# Tuning an antibody Fv against an anti-sigma factor antagonist

A single glycine stands out at this site on an anti-sigma factor antagonist from Acidimicrobiia: it is the only loop residue in an otherwise helical surface. All structures and outcomes below were computed from models of the interface, with nothing measured.

Target: MTQPEDLLTIETSDHGLRAVGEIDAHTAPTLAAAIDAAAPTVRLDLSGVEFVDSSGLRVLIDAHQRLQEAGGSLTLATPSAAVRRLLEISGVDDYLVVEA

Starting Fv: VH: DVQLQESGPSLVKPSQTLSLTCSVTGDSVTSHLKSWIRKFPGNRLEYMGYVDTEGETFYNPSLKSRISITRDTSKNQYYLDLNSVTTEDTATYYCANGVYPYWGQGTLVTVSA VL: DIVLTQSPATLSVTPGNSVSLSCRASQSVEYLLHWYQQKSHESPRLLIKFAKYSDSGIPSRFSGSGSGTDFTLSINSVETEDFGMYFCQQTYSEPLTFGGGTKLEIK

Here is the predicted structure of the unmutated complex.
């Protein structure tokens, strides 16, 4: 039986975290926990992320704030064109660091 | 850091095209989404549209096909063209870096015969 | 289009008192709601982003709250430099829209 959080896989490496799947209200707790475990400085590779909704954006915003309060940061890497556009039109890319 | 400066005519006749330039300093015109926003007499704000980092545009449907936003990366500028203006287009026009954070000083454009 | 309705339209206050400004959205904008201050002859200045996070350099007497459709900007102990216009803006759905503004003036 597939649980909602099974739609997102978090991979760890020497370079940070890589998310694979979808980031939404059902999978956001899994992502938040992974970011917190890798605090205070987290690089999150979004190359495997097919979908992010507003709940996903909130997790990223709130996680960045928590990491900054702990003296660190959240950096997003390799978002798809669709995810990058979502970050731009919501204004999230002006708040979070998105790698070039 | 990033500075945005609007320039262009302060008076435009009805039916003409309003053309404004935003000069960007302290950052690249392509580093963030660039917007045009206007403030009408009576303090109503309207988000006119943007050009994103990839050069794709969005225009407020209220402006339909009258609006064009373009950019010139070699001059580090982006532009607003608003066709077929009427007196209802009288407003202070702002260029802005991003969809919400940082605005230029604004330029008043009056549309009058 | 998402309509943002700000109230009151004008708020007269004596410096030292606290005030709350309301922004109500015609449909949920979740937390993608931002607050600006615009003083006479100045450009709008970002105060609060994403409903509750202060922009860099904003005095702590400014705070934001709410989500969905009902949002509040609070100013604890208003100072004379706080008088001016306050606007909310949503970035949830295109076209991006602003509220009609609240004028904060000295009583």
């Amino acid at each position: 039986m597939t649980q909602p959080e099974d739609l997102l896989t978090i991979e760890t490496s020497d370079h940070g975290l890589r998310a694979v799947g979808e980031i939404d209200a059902h999978t956001a707790p899994t992502l938040a926990a992974a970011i917190d475990a890798a605090a205070p400085t987290v690089r999150l590779d979004l190359s495997g992320v097919e979908f992010v909704d507003s709940s996903g954006l909130r997790v990223l915003i709130d996680a960045h704030q928590r990491l900054q309060e702990a003296g660190g940061s959240l950096t997003l890497a390799t978002p798809s064109a669709a995810v990058r556009r979502l970050l731009e039109i919501s204004g999230v890319d002006d708040y979070l660091v998105v790698e070039a | 850091d990033v500075q945005l400066q609007e320039s262009g005519p302060s008076l435009v006749k009805p039916s003409q095209t309003l053309s404004l330039t935003c000069s960007v300093t302290g950052d690249s015109v392509t580093s963030h989404l660039k917007s045009w926003i206007r403030k009408f007499p009576g303090n109503r704000l309207e988000y006119m549209g943007y050009v994103d980092t990839e050069g794709e545009t969005f225009y407020n449907p209220s402006l339909k096909s009258r609006i064009s936003i373009t950019r010139d990366t070699s001059k580090n500028q982006y532009y607003l063209d608003l066709n077929s203006v009427t007196t209802e287009d009288t407003a202070t026009y702002y260029c802005a870096n991003g969809v919400y954070p940082y605005w230029g000083q604004g330029t008043l454009v009056t549309v009058s015969a | 289009d998402i309509v943002l309705t700000q109230s009151p339209a004008t708020l007269s206050v004596t410096p030292g008192n606290s005030v709350s400004l309301s922004c109500r959205a015609s449909q949920s904008v979740e937390y993608l709601l931002h607050w600006y201050q615009q003083k006479s002859h100045e450009s709008p200045r970002l105060l609060i982003k994403f409903a509750k996070y202060s922009d860099s350099g904003i005095p702590s007497r400014f705070s934001g709250s709410g989500s969905g459709t009902d949002f509040t900007l609070s100013i604890n102990s208003v100072e004379t430099e706080d008088f001016g216009m306050y606007f909310c803006q949503q970035t949830y759905s295109e076209p991006l829209t602003f509220g009609g503004g609240t004028k904060l003036e000295i009583k």

HC and LC mark the antibody's heavy and light chains, each numbered sequentially. Residues without a chain label, including that glycine, Gly91, belong to the target. Each trial was compared with the baseline, the best design up to that point.

## Trial 1: HC H32K + LC F50L

HC His32 grazed Asp94, while LC Phe50, in CDR-L2, lay against Ile61, Val92 and Tyr95. Computed binding held steady, and the baseline stayed. The lysine only brushed Asp93 and Asp94, and the leucine kept just Tyr95. LC Tyr53 picked up contacts with Tyr95 and Gln65 while losing one with Asp62, perhaps offsetting the smaller side chain.

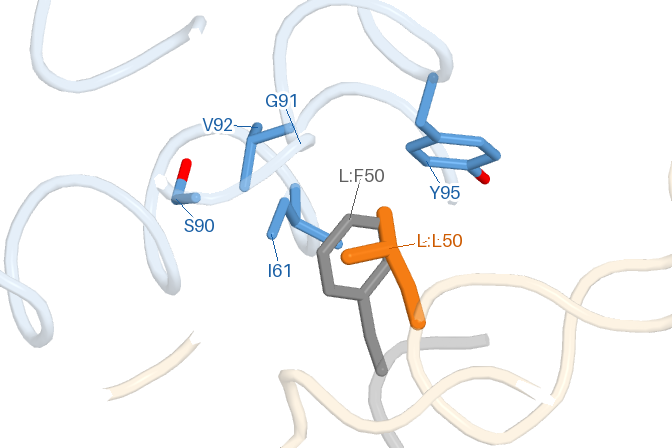
LC F50L near Ile61, Val92 and Tyr95, with the old side chain gray, the new one orange and target residues blue. Only one of the repeated predictions is pictured each time, with dashes for its possible hydrogen bonds; the text follows the consensus of the predictions, so the two can differ.

## Trial 2: HC E56I + LC Y53R

HC Glu56 skimmed Arg85. LC Tyr53 rested on Ile61 and Gln65 and hydrogen-bonded to Asp62. The variant ranked far worse and was dropped. It could not be docked reliably, so no contacts explain the loss, though arginine may have suited the nonpolar surface around Ile61 poorly.

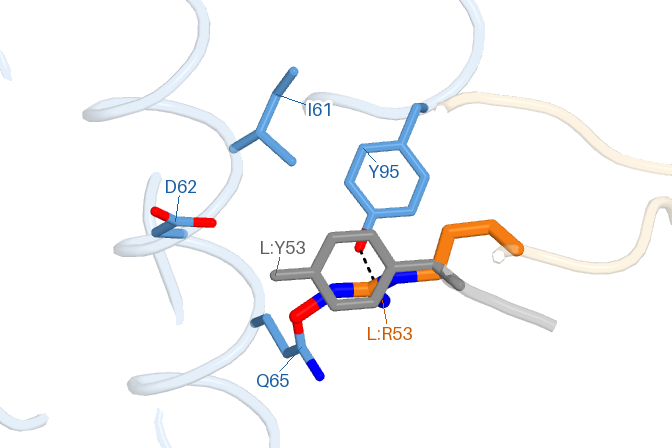
LC Y53R beside Ile61, Asp62, Gln65 and Tyr95.

## Trial 3: LC L32T + LC L96M

LC Leu32 sat against Ser90, and LC Leu96 just reached Ile89. Computed binding went down, leaving the baseline in place. Neither replacement held a steady contact, and LC Thr91 stopped packing against Ser90. Threonine was probably too short to fill the leucine's space.

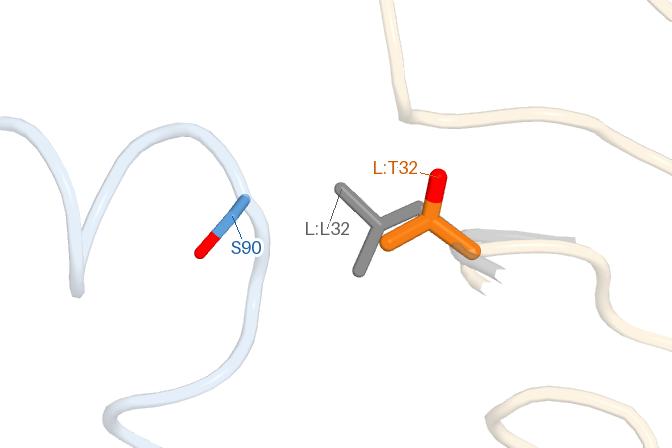
LC L32T next to Ser90.

## Trial 4: LC Y31A + LC F50L

LC Tyr31 leaned on Arg58, and LC Phe50 covered Ile61, Val92 and Tyr95. This pair ranked much worse and was discarded. The model found no dependable pose. Since LC F50L was tolerated in trial 1, suspicion fell on the alanine, or on removing two aromatic rings at once.

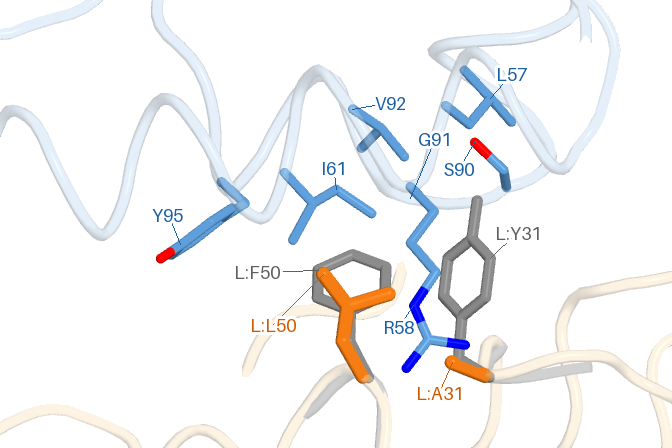
LC Y31A + LC F50L laid onto the earlier design's pose, near Arg58, Ile61, Val92 and Tyr95.

## Trial 5: HC L33D + LC F50P

HC Leu33 packed against Glu88, and LC Phe50 against its hydrophobic patch. Computed binding went down sharply, so the baseline stood. The binding mode became uncertain. An aspartate beside Glu88 could have been repelled, and proline could have distorted CDR-L2.

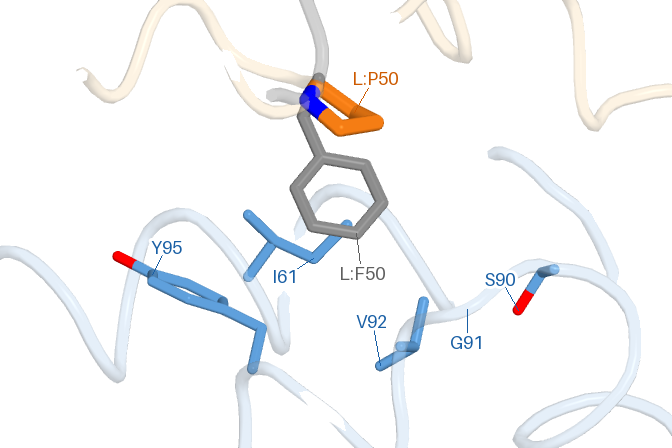
LC F50P laid onto the earlier design's pose, facing Ile61, Val92 and Tyr95.

## Trial 6: HC V99L + LC F50Y

HC Val99, in CDR-H3, contacted Ile89, while LC Phe50 met Ile61, Val92 and Tyr95. The design ranked far below the baseline and was rejected. No trustworthy complex emerged. Both mutations added bulk, so crowding was plausible, as was the cost of burying a hydroxyl.

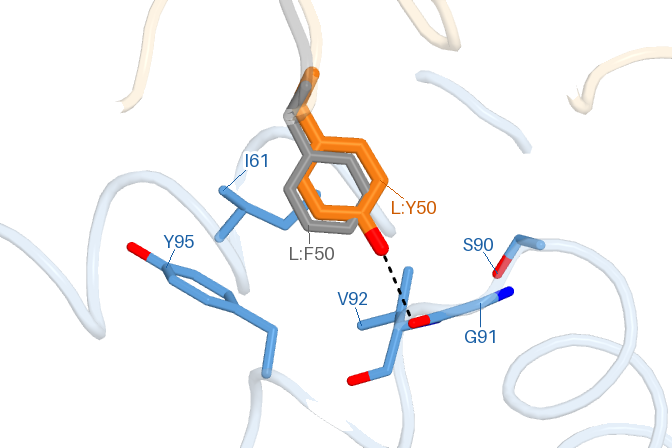
LC F50Y by Ile61, Val92 and Tyr95.

## Trial 7: LC E30K + LC L32A

LC Glu30 hydrogen-bonded to Ser54, and LC Leu32 packed against Ser90. A steep drop in computed binding ruled the pair out. The pose was too uncertain to read, but lysine would have put positive charge near Arg58, and alanine would have removed most of the leucine's packing surface.

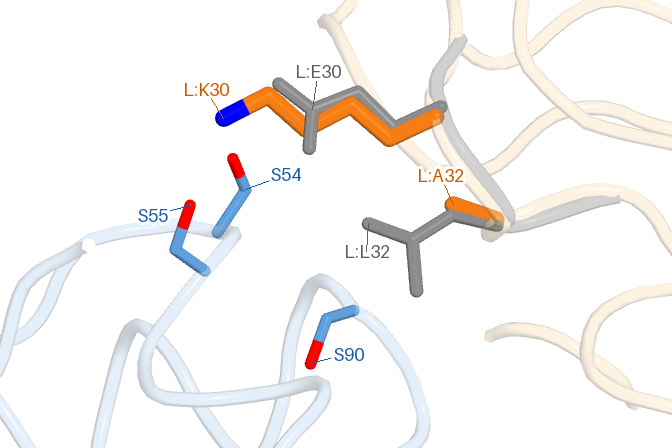
LC E30K + LC L32A laid onto the earlier design's pose, near Ser54, Ser55 and Ser90.

## Trial 8: LC Y31F + LC Y53I

LC Tyr31 touched Arg58, while LC Tyr53 contacted Ile61, Asp62 and Gln65. Computed binding went up, and this became the baseline. LC Phe31 spread across Ser54, Leu57, Arg58 and Ile61, and LC Ile53 met Gln65 and Tyr95. Shedding the hydroxyl may have let the ring settle onto the helix, although either mutation could have supplied the gain.

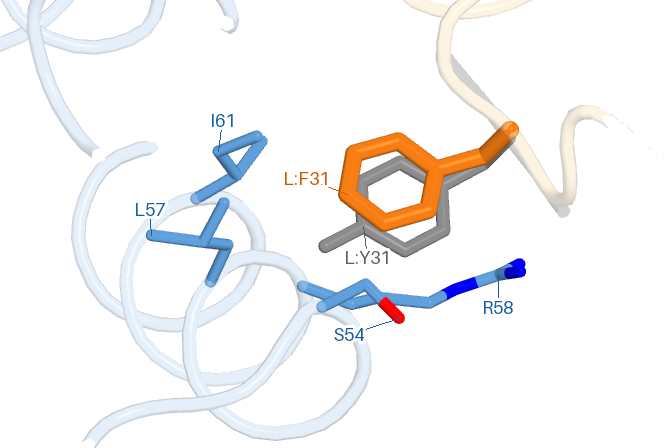
LC Y31F with Ser54, Leu57, Arg58 and Ile61.

## Trial 9: HC T53S + LC T91S

Both threonines combined packing with a hydrogen bond, HC Thr53 to Glu88 and LC Thr91 to the Ser90 backbone. The ranking hardly moved, and neither mutation was kept. The serines lost the packing but preserved the bonds, and HC Ser53 added a backbone hydrogen bond with Glu88. The hydroxyls seemed to matter more than the methyl groups.

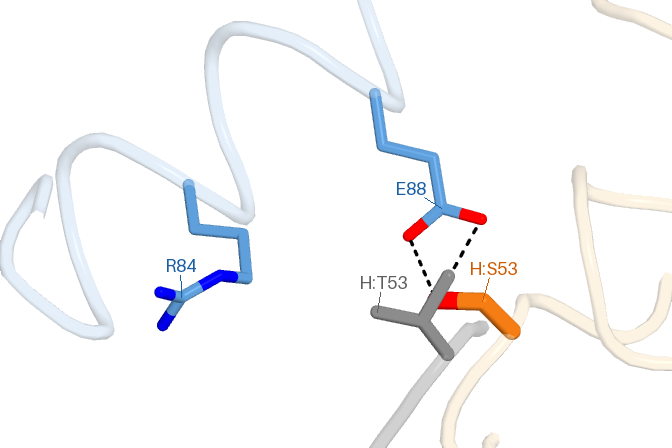
HC T53S near Arg84 and Glu88.

## Trial 10: HC F58A + LC E30D

HC Phe58 had no stable target contact, and LC Glu30 hydrogen-bonded to Ser54. The variant ranked better, so both mutations were carried forward. LC Asp30 kept that bond, packed against Ser54 and formed a salt bridge with Arg58, while HC Ala58 merely grazed Arg85. An unfavorable approach of LC Lys52 to Arg58 also vanished. Better charge pairing was the likeliest explanation, though the aspartate was never tested alone.

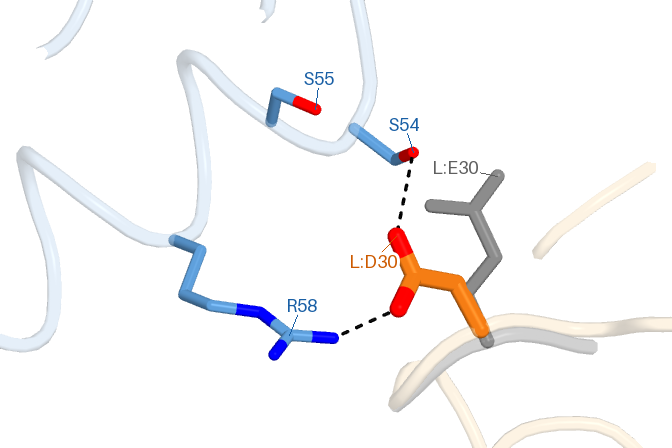
LC E30D alongside Ser54, Ser55 and Arg58.

## Trial 11: LC L32S + LC E94V

LC Leu32 pressed against Ser90, and LC Glu94 against Ile89. Down went computed binding, and the baseline was retained. Both new residues fell out of steady contact, and HC Tyr50 lost Arg85 and Ile89, despite a new salt bridge from LC Lys52 to Asp62. As in trial 3, a shorter residue at LC 32 may have left a gap.

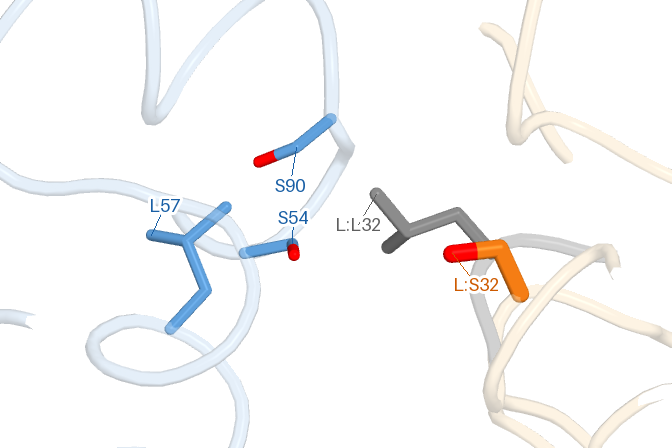
LC L32S near Ser54, Leu57 and Ser90.

## Trial 12: HC Y100L + LC F50Q

HC Tyr100 lay on Gly91 and hydrogen-bonded to its backbone. LC Phe50 covered Ile61, Gly91, Val92 and Tyr95. This variant ranked far worse and was set aside. The leucine still touched Gly91 but could not make the bond, and the glutamine only skimmed the patch. A new salt bridge from LC Lys49 to Asp94 apparently could not repay those losses.

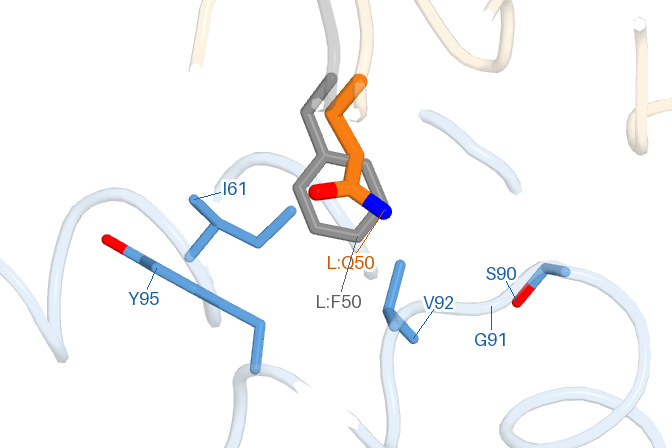
LC F50Q facing Ile61, Gly91, Val92 and Tyr95.

## Trial 13: HC T53S + HC V99G

HC Thr53 packed against and hydrogen-bonded to Glu88, while HC Val99 touched Ile89. Computed binding went up, giving a new baseline. The serine again added a backbone bond with Glu88, and the glycine made only glancing contacts. Nearby, HC His32 gained a hydrogen bond to Asp93 and HC Tyr100 one to Asp94, while HC Asp52 no longer sat close to Glu88's like charge. Because HC T53S was part of a neutral pair in trial 9, the glycine may have been what let the loops settle.

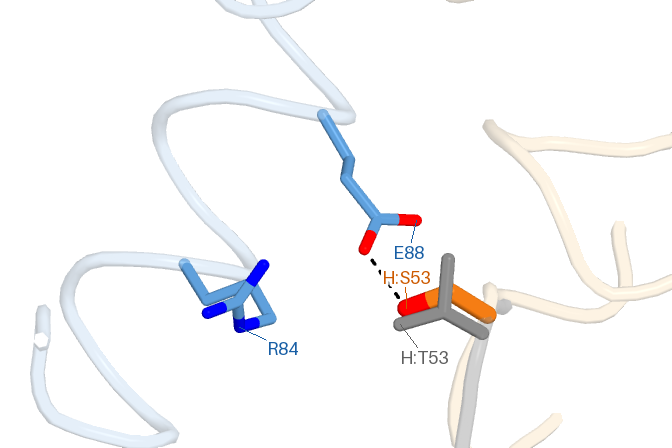
HC T53S beside Arg84 and Glu88.

## Trial 14: HC H32R + HC D52P

HC His32 hydrogen-bonded to and packed against Asp93, and HC Asp52 formed a salt bridge with Arg85. The ranking was essentially unchanged, so the baseline stayed. The arginine bridged to Asp93 and Asp94, and new backbone hydrogen bonds appeared with Arg85 and Glu88. However, the proline only packed against Arg85, which HC Tyr50 also released. Gains and losses probably canceled.

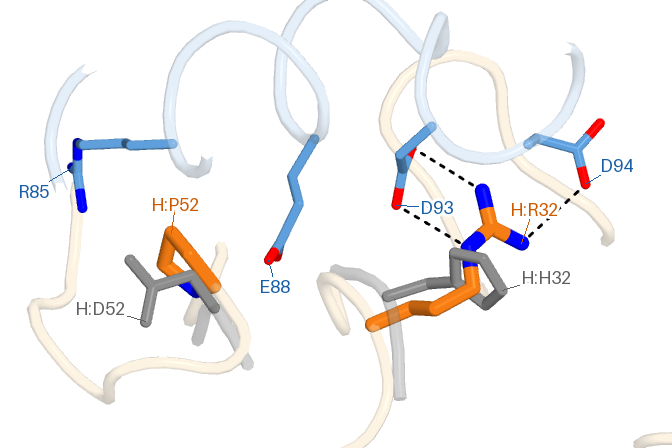
HC H32R + HC D52P among Arg85, Glu88, Asp93 and Asp94.

## Trial 15: HC H32K + LC L96V

HC His32 engaged Asp93, while LC Leu96 brushed Ile89. Computed binding stayed level, and the pair was not adopted. The lysine switched to a salt bridge with Asp94, and the valine packed against Ile89. Trading one exposed polar contact for another may have offered little.

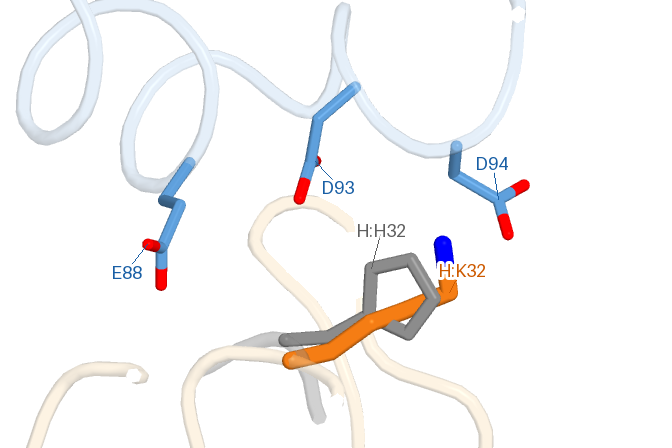
HC H32K near Glu88, Asp93 and Asp94.

## What this target wants

The best design came from trial 13. It carried HC T53S + F58A + V99G and LC E30D + Y31F + Y53I, and ranked far better than the start, with a confidently predicted interface.

Final Fv: VH: DVQLQESGPSLVKPSQTLSLTCSVTGDSVTSHLKSWIRKFPGNRLEYMGYVDSEGETAYNPSLKSRISITRDTSKNQYYLDLNSVTTEDTATYYCANGGYPYWGQGTLVTVSA VL: DIVLTQSPATLSVTPGNSVSLSCRASQSVDFLLHWYQQKSHESPRLLIKFAKISDSGIPSRFSGSGSGTDFTLSINSVETEDFGMYFCQQTYSEPLTFGGGTKLEIK

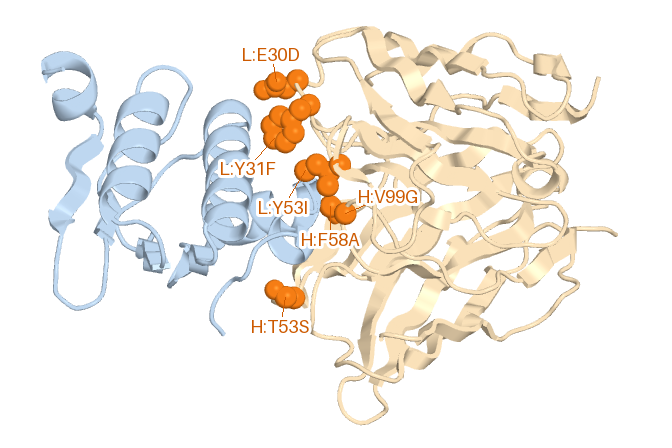
The whole final complex, with the target pale blue, the binder pale orange and side chains that differ from the start as orange spheres.

Mutations always came in pairs, so preferences at single positions are inferences. On the light chain, the predictions favor nonpolar cover: phenylalanine at LC 31 over Leu57, Arg58 and Ile61, phenylalanine at LC 50 over Ile61, Val92 and Tyr95 (leucine was tolerated once), isoleucine at LC 53 against Tyr95, and leucine at LC 32 against Ser90. They also favor aspartate at LC 30 for Ser54 and Arg58, and a small hydroxyl residue at LC 91 for the Ser90 backbone.

On the heavy chain, they favor tyrosine at HC 100 to bond with the Gly91 backbone and Asp94, with glycine beside it at HC 99. Glu88 suits leucine at HC 33 and a hydroxyl at HC 53. HC Tyr50 and HC Asp52 held Arg85, though the aspartate could be traded away in one pairing, and histidine, lysine or arginine at HC 32 all served near Asp93 and Asp94.

The predictions argue against shrinking LC 32, removing the ring at LC 31 or HC 100, placing polar residues or proline at LC 50, arginine at LC 53, extra bulk at HC 99, and like charges beside Arg58 or Glu88.